Student: How can a binder satisfy the backbone hydrogen bonds of an exposed strand while covering the greasy sheet beside it? That is the problem at this site on jmjC domain-containing protein 8-like, from Saccostrea cucullata.

The target sequence is: MTLHYKFQDGVDDSIFFLGASSSGVSFHKHADAWNRVIYGQKRWFLFPSTHTPPGGVYPGFTQMEWYDRIYPSLSGEDLPMECVQEAGEILYLPEGTYHGTINLGDTVAIGIQKKEASIETEKLFYK

The starting 90-residue minibinder is: MSVVERIKRLFDLLREDGEDAILNIIFDIKGPDNPRFQIETNGTPEQEERLRELGKAAIELYAELAEEEGIEIDKEEFKRKMEEALEKAR

Co-folded model of the target and the binder:
Amino acid sequence: MTLHYKFQDGVDDSIFFLGASSSGVSFHKHADAWNRVIYGQKRWFLFPSTHTPPGGVYPGFTQMEWYDRIYPSLSGEDLPMECVQEAGEILYLPEGTYHGTINLGDTVAIGIQKKEASIETEKLFYK
Amino acid sequence: MSVVERIKRLFDLLREDGEDAILNIIFDIKGPDNPRFQIETNGTPEQEERLRELGKAAIELYAELAEEEGIEIDKEEFKRKMEEALEKAR
Repeated sequence: MTLHYKFQDGVDDSIFFLGASSSGVSFHKHADAWNRVIYGQKRWFLFPSTHTPPGGVYPGFTQMEWYDRIYPSLSGEDLPMECVQEAGEILYLPEGTYHGTINLGDTVAIGIQKKEASIETEKLFYK
Repeated sequence: MSVVERIKRLFDLLREDGEDAILNIIFDIKGPDNPRFQIETNGTPEQEERLRELGKAAIELYAELAEEEGIEIDKEEFKRKMEEALEKAR
């Protein structure tokens, strides 16, 4: 289980995630990425690049708030694809896939993104 | 004690006294010359210091995991640069 990866230009962005239970990252998108959970579990909500997530991108509230307030009313084509990523598993995110996450318990993860990560990704991580 | 067990302990200490703050530590490594470290918290200064210790443990954990994953890094240079970035983070 080895994440050997280089984007075409030879240097990738590496991102390390640590979060307590219920923390996570709100819906956003960026270049190709891999995410490996080392400890804990990560719940993912995904939409294709052609479907803006209900509630919006960069909505000013947490992914947990989205899960509590918007998610229960969704049906049909507005439903996200979902998974729970277990420790040791690797998730591949194609460029442009909208995604948001909720940590289940204390969670540690490593992500690798194509070097030219979007400005939107940086806004989600910190302002 | 493993690095992972040390991280678990720091999460436990962060929650001491009933703190409900969302802890979200993310750092971005963009090649050897441009590391970034970001901490998001609404805690007290004491809780922020505990988060910085968690950040140090995370730096060490990443260095170990990078080797296992076949990511080539200079571990000593990486740790030094990331600890400097951590001291600058808010």

Tutor: The binder pairs its first strand with the target's and lays two helices over the sheet. Every structure and binding verdict here comes from computation, not measurement. Each design is compared with the parent sequence, the best so far.

Student: Binder Val4, in the first helix, rests against target Tyr39. Is Val4 to Phe neutral for binding?

Tutor: Yes, it is predicted to be neutral, so the parent stays. The binder shifts and the ring meets target Ile38, apparently trading one contact for another.

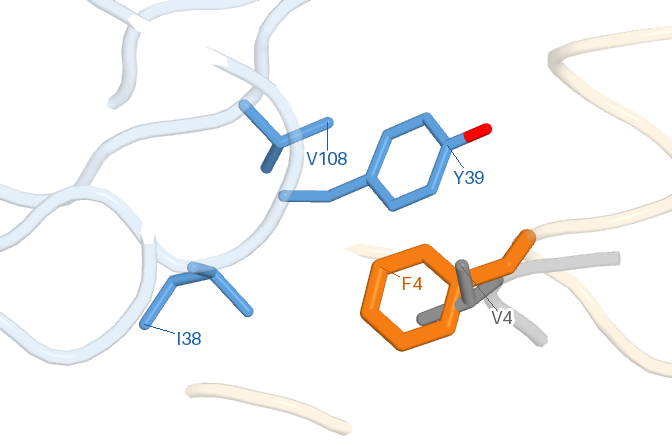
Val4 to Phe near target Ile38, Tyr39 and Val108, with the old side chain gray, the new orange and target residues blue. Throughout, dashed lines are the polar contacts of just the one model drawn; the text goes by what most predictions agree on, which may be fewer bonds.

Student: In the same helix, Phe11 covers target Leu18, Gly19, Ala20 and Asp106. What would you expect Phe11 to Glu to do to binding?

Tutor: Probably weaken it. No reliable pose emerges, but a carboxylate plausibly suits neither the nonpolar patch nor the neighboring aspartate.

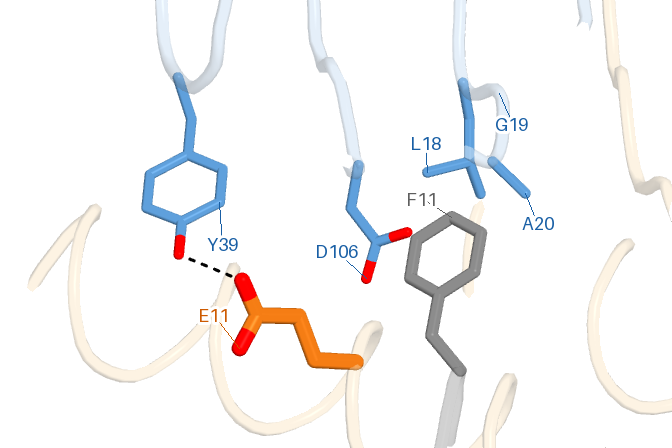
Phe11 to Glu near target Leu18, Ala20 and Asp106.

Student: Lys30, on the binder's first strand, touches target Asp13. Does binding get worse or better with Lys30 to Glu?

Tutor: Most likely neither. In a shifted pose, the glutamate forms a salt bridge and a backbone hydrogen bond with target Lys115. With both charges nearby, either sign seems acceptable.

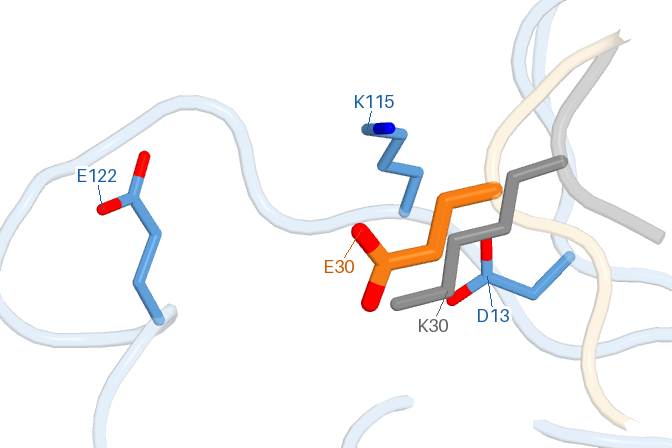
Lys30 to Glu among target Asp13, Lys115 and Glu122.

Student: Its neighbor Ile29 lies against target Ser14 and pairs with its backbone. Is Ile29 to Tyr an upgrade?

Tutor: Yes, a predicted upgrade, and it enters the parent sequence. Tyrosine keeps the backbone bond and reaches target Phe7, an aromatic contact that may help.

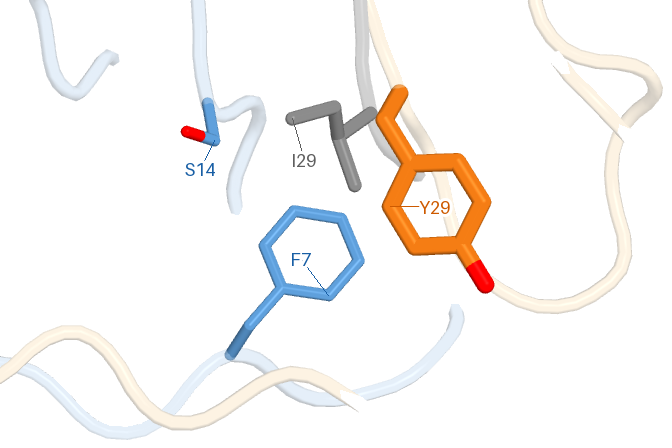
Ile29 to Tyr beside target Phe7 and Ser14.

Student: Binder Leu14 grazes target Ala20, Tyr29 has those contacts, and second-helix Glu69 forms a salt bridge with target Arg36. Any benefit from Leu14 to Met, Tyr29 to Ala and Glu69 to Gly together?

Tutor: None, the set is a predicted liability, with no dependable pose. Losing the ring or the charge could matter, but their effects cannot be separated.

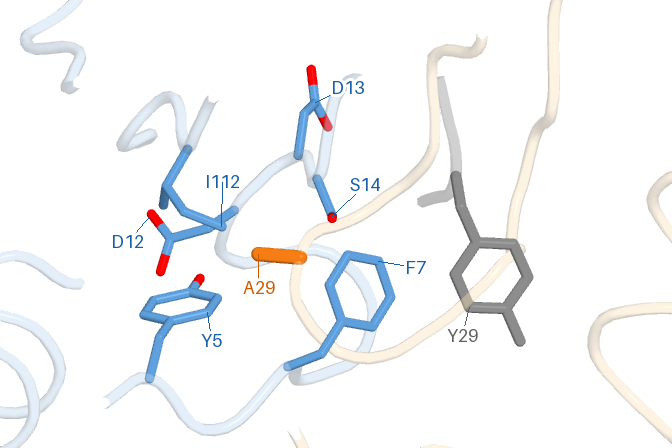
Tyr29 to Ala, laid onto the earlier pose, near target Phe7 and Ser14.

Student: First-helix Leu10 only brushes target Leu18. Does Leu10 to Ile leave binding better or worse?

Tutor: Better, by prediction, and it is carried forward. Isoleucine settles against that leucine, perhaps because branching nearer the backbone fills the gap.

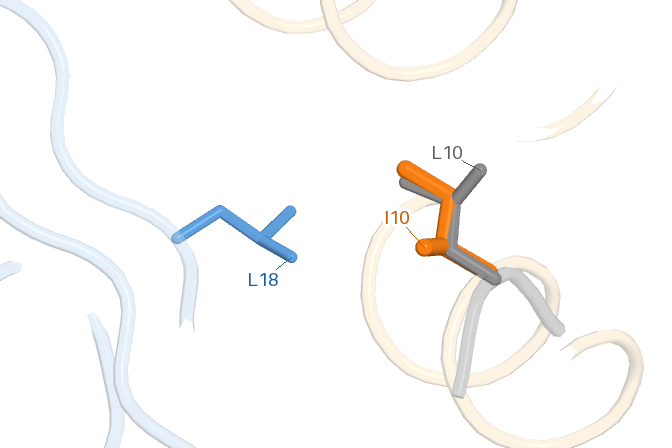
Leu10 to Ile beside target Leu18.

Student: Binder loop residue Ala21 skims target Ala20, Tyr29 meets target Phe7, and Lys30 now bridges to target Asp13 and Glu122. Is combining Ala21 to Gly, Tyr29 to Phe and Lys30 to Leu neutral?

Tutor: No, it is predicted to be very detrimental. The pose shifts, the Phe7 contact and both salt bridges vanish, and binder Phe11 leaves target Leu18. These losses may add up, though no single mutation can be blamed.

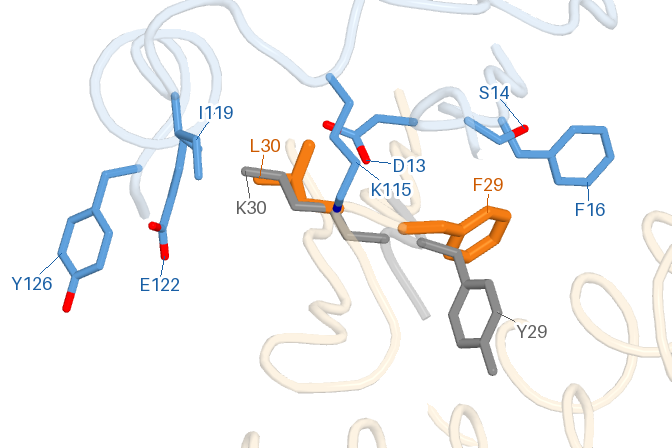
Lys30 to Leu and Tyr29 to Phe near target Asp13, Ser14 and Glu122.

Student: Ala89, in the binder's third helix, has no lasting target contact. What should Ala89 to Leu do to binding?

Tutor: Probably nothing, as leucine finds no partner either. Binder Tyr29 loses target Phe7, suggesting that contact is dispensable. The parent stays.

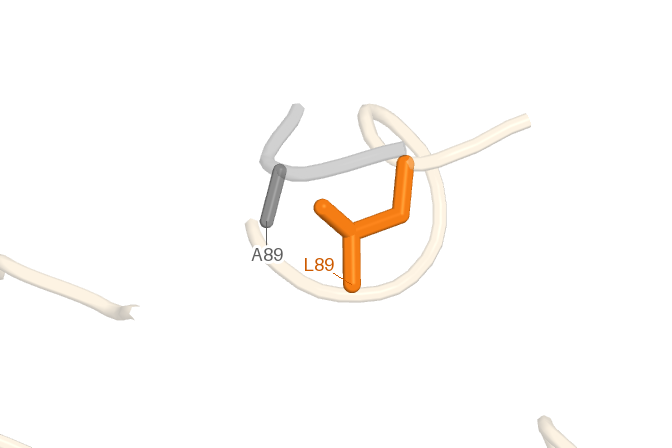
Ala89 to Leu, with no target residue close enough to draw.

Student: Binder Ile7 touches target Tyr39 and Val108, Phe11 covers its patch, and Leu23 meets target Leu18 and pairs with Ala20. Is binding worse or better with Ile7 to Arg, Phe11 to Trp and Leu23 to Val?

Tutor: Far worse, most likely, with no convincing pose. Burying a charge or crowding in a larger ring might be responsible.

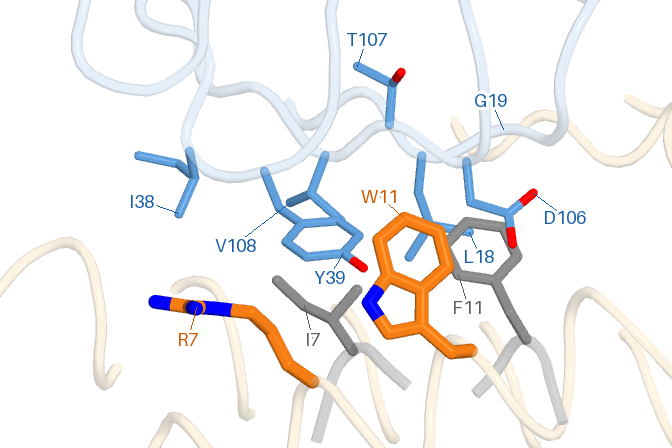
Phe11 to Trp and Ile7 to Arg near target Leu18, Tyr39 and Val108.

Student: Binder Phe27 pairs with the backbone of target Phe16 and leans against it. Is Phe27 to Met an upgrade?

Tutor: Yes, a modelled upgrade, giving a new parent. Both interactions persist, binder Tyr62 gains packing and a hydrogen bond at target Ser14, and Tyr29 loses target Phe7. Flexible methionine may let the second helix settle.

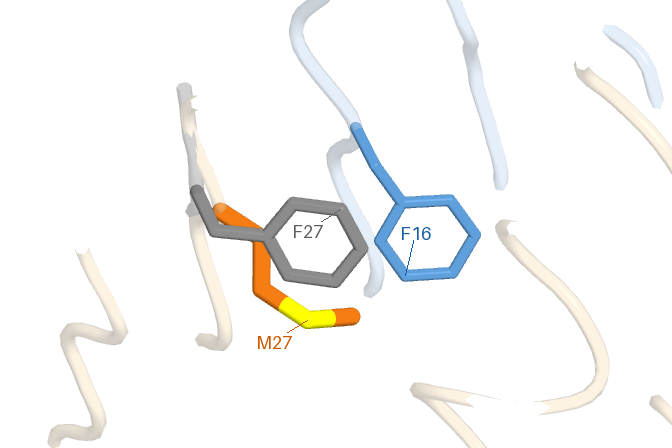
Phe27 to Met beside target Phe16.

Student: Binder Val4, Ile10 and Tyr29 contact target Tyr39, Leu18 and Ser14, respectively. Any benefit from Val4 to Ile, Ile10 to Leu and Tyr29 to Ile?

Tutor: None, a large predicted liability. The binder shifts, and its positions 4, 7 and 10 lose packing, while Ile29 keeps the backbone bond. Undoing two earlier gains is a likely cause.

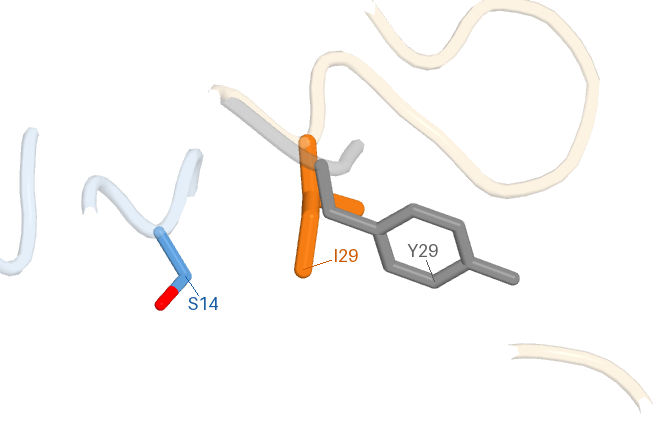
Tyr29 to Ile beside target Ser14.

Student: Binder Val4 still meets target Tyr39, second-strand Ile39 has no regular target partner, and second-helix Ala58 grazes target Phe16. Do Val4 to Leu, Ile39 to Met and Ala58 to Ser leave binding better or worse?

Tutor: Better, in the prediction, and all three are kept. Leu4 retains target Tyr39 while binder Lys8 loses it, Met39 stays unengaged, and Ser58 skims target Phe16 and Leu18. These contacts do not explain the gain.

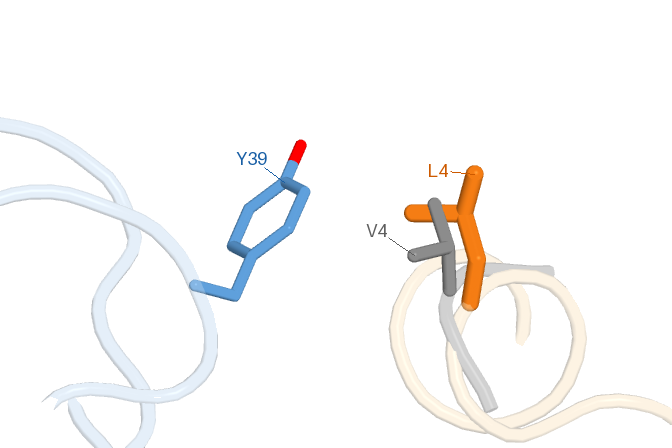
Val4 to Leu beside target Tyr39.

Student: Binder Met27 pairs with target Phe16, Tyr29 now hardly reaches target Ser14, and Leu61 covers target Phe16 and Val108. Is combining Met27 to Trp, Tyr29 to Gln and Leu61 to Val neutral?

Tutor: No, it is computed to be very detrimental. Trp27 and Gln29 both make backbone bonds, but Val61 no longer reaches target Val108. Extra bulk beside a shortened side chain may spoil the fit around target Phe16.

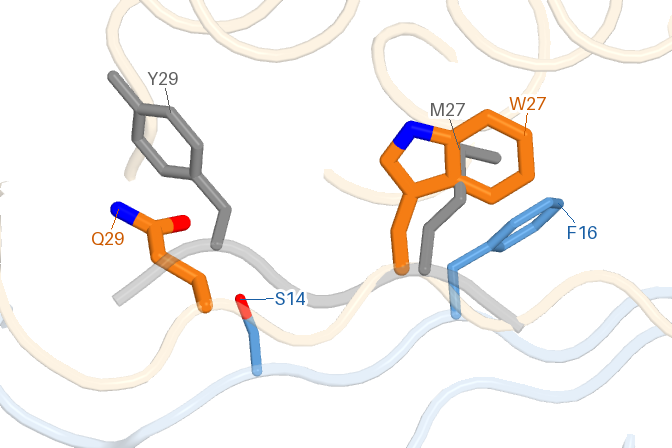
Met27 to Trp and Tyr29 to Gln near target Ser14 and Phe16.

Student: Binder Glu69 now hydrogen-bonds to the target backbone at Leu3 and His4, touches Ile110 and bridges to Arg36. What would you expect from Glu69 to Arg?

Tutor: Probably weaker binding. The pose shifts, and arginine instead finds target Ser14 and Ile112. Repulsion from target Arg36 plausibly displaces it.

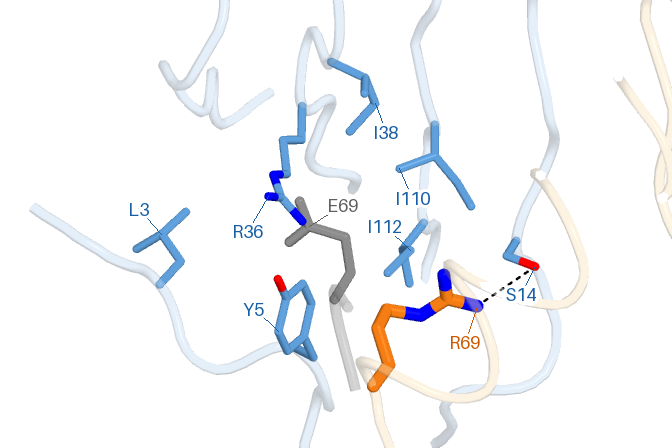
Glu69 to Arg near target Leu3, Ser14, Arg36 and Ile112.

Student: Binder Leu23 contacts target Leu18 and Ala20, Lys30 touches target Asp13, and Leu61 covers target Phe16 and Val108. Is binding worse or better with Leu23 to Tyr, Lys30 to Asn and Leu61 to Phe?

Tutor: Worse, most likely. Tyr23 adds a hydrogen bond to target Asp106 and Phe61 reaches target Ile38, but binder Leu4 and Ile7 lose their earlier partners. The larger rings may nudge the first helix aside.

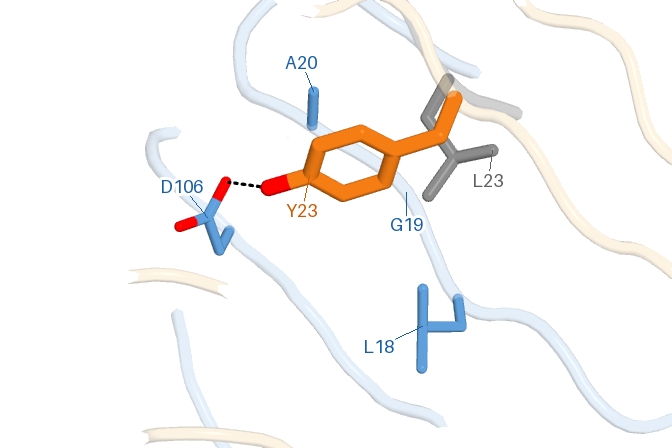
Leu23 to Tyr near target Leu18, Gly19, Ala20 and Asp106.

Student: Binder Phe11 now lies over target Leu18, Gly19 and Asp106. Any benefit from Phe11 to Leu?

Tutor: No predicted benefit, no harm. Of those partners, leucine keeps only Asp106. Given the glutamate result, nonpolar character seems to matter more than the ring.

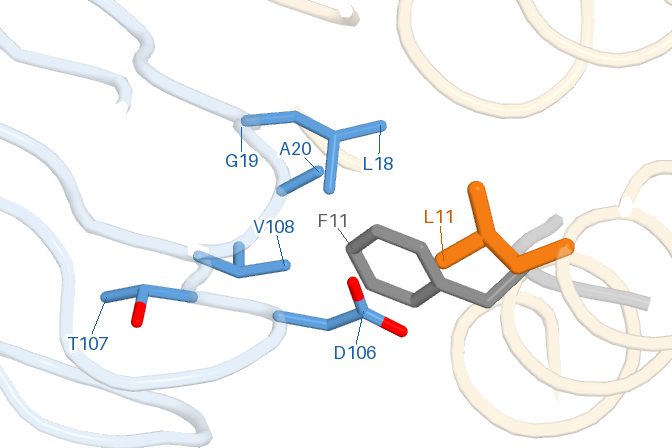
Phe11 to Leu near target Leu18, Gly19 and Asp106.

Student: Which design is best overall?

Tutor: The one carrying Val4 to Leu, Leu10 to Ile, Phe27 to Met, Ile29 to Tyr, Ile39 to Met and Ala58 to Ser. It is predicted to bind far better than the start, with a confidently modelled interface.

Its sequence is: MSVLERIKRIFDLLREDGEDAILNIIMDYKGPDNPRFQMETNGTPEQEERLRELGKASIELYAELAEEEGIEIDKEEFKRKMEEALEKAR

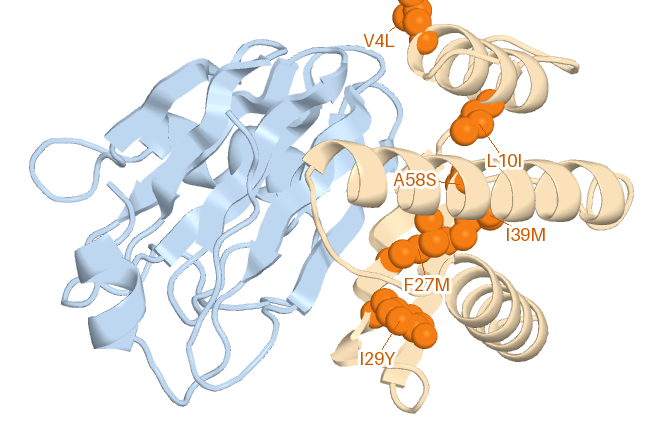
The final complex, with the target pale blue, the binder pale orange and the mutated side chains as orange spheres.

Student: So what does this target want from a binder?

Tutor: The predictions favor a strand whose positions 23, 25 and 27 pair with target Ala20, Leu18 and Phe16, with methionine at 27 and tyrosine at 29. Over the sheet, they favor fitted nonpolar side chains at binder positions 4, 7, 10, 11, 61 and 65, notably isoleucine at 10. Around these, binder Arg15 meets target Asp106, Tyr62 bonds to target Ser14, and Glu69 complements target Arg36.

They disfavor a negative charge at binder position 11 and a positive one at 69. Less certainly, since those mutations come in groups, they discourage arginine at 7 and bulky rings at 23, 27 and 61.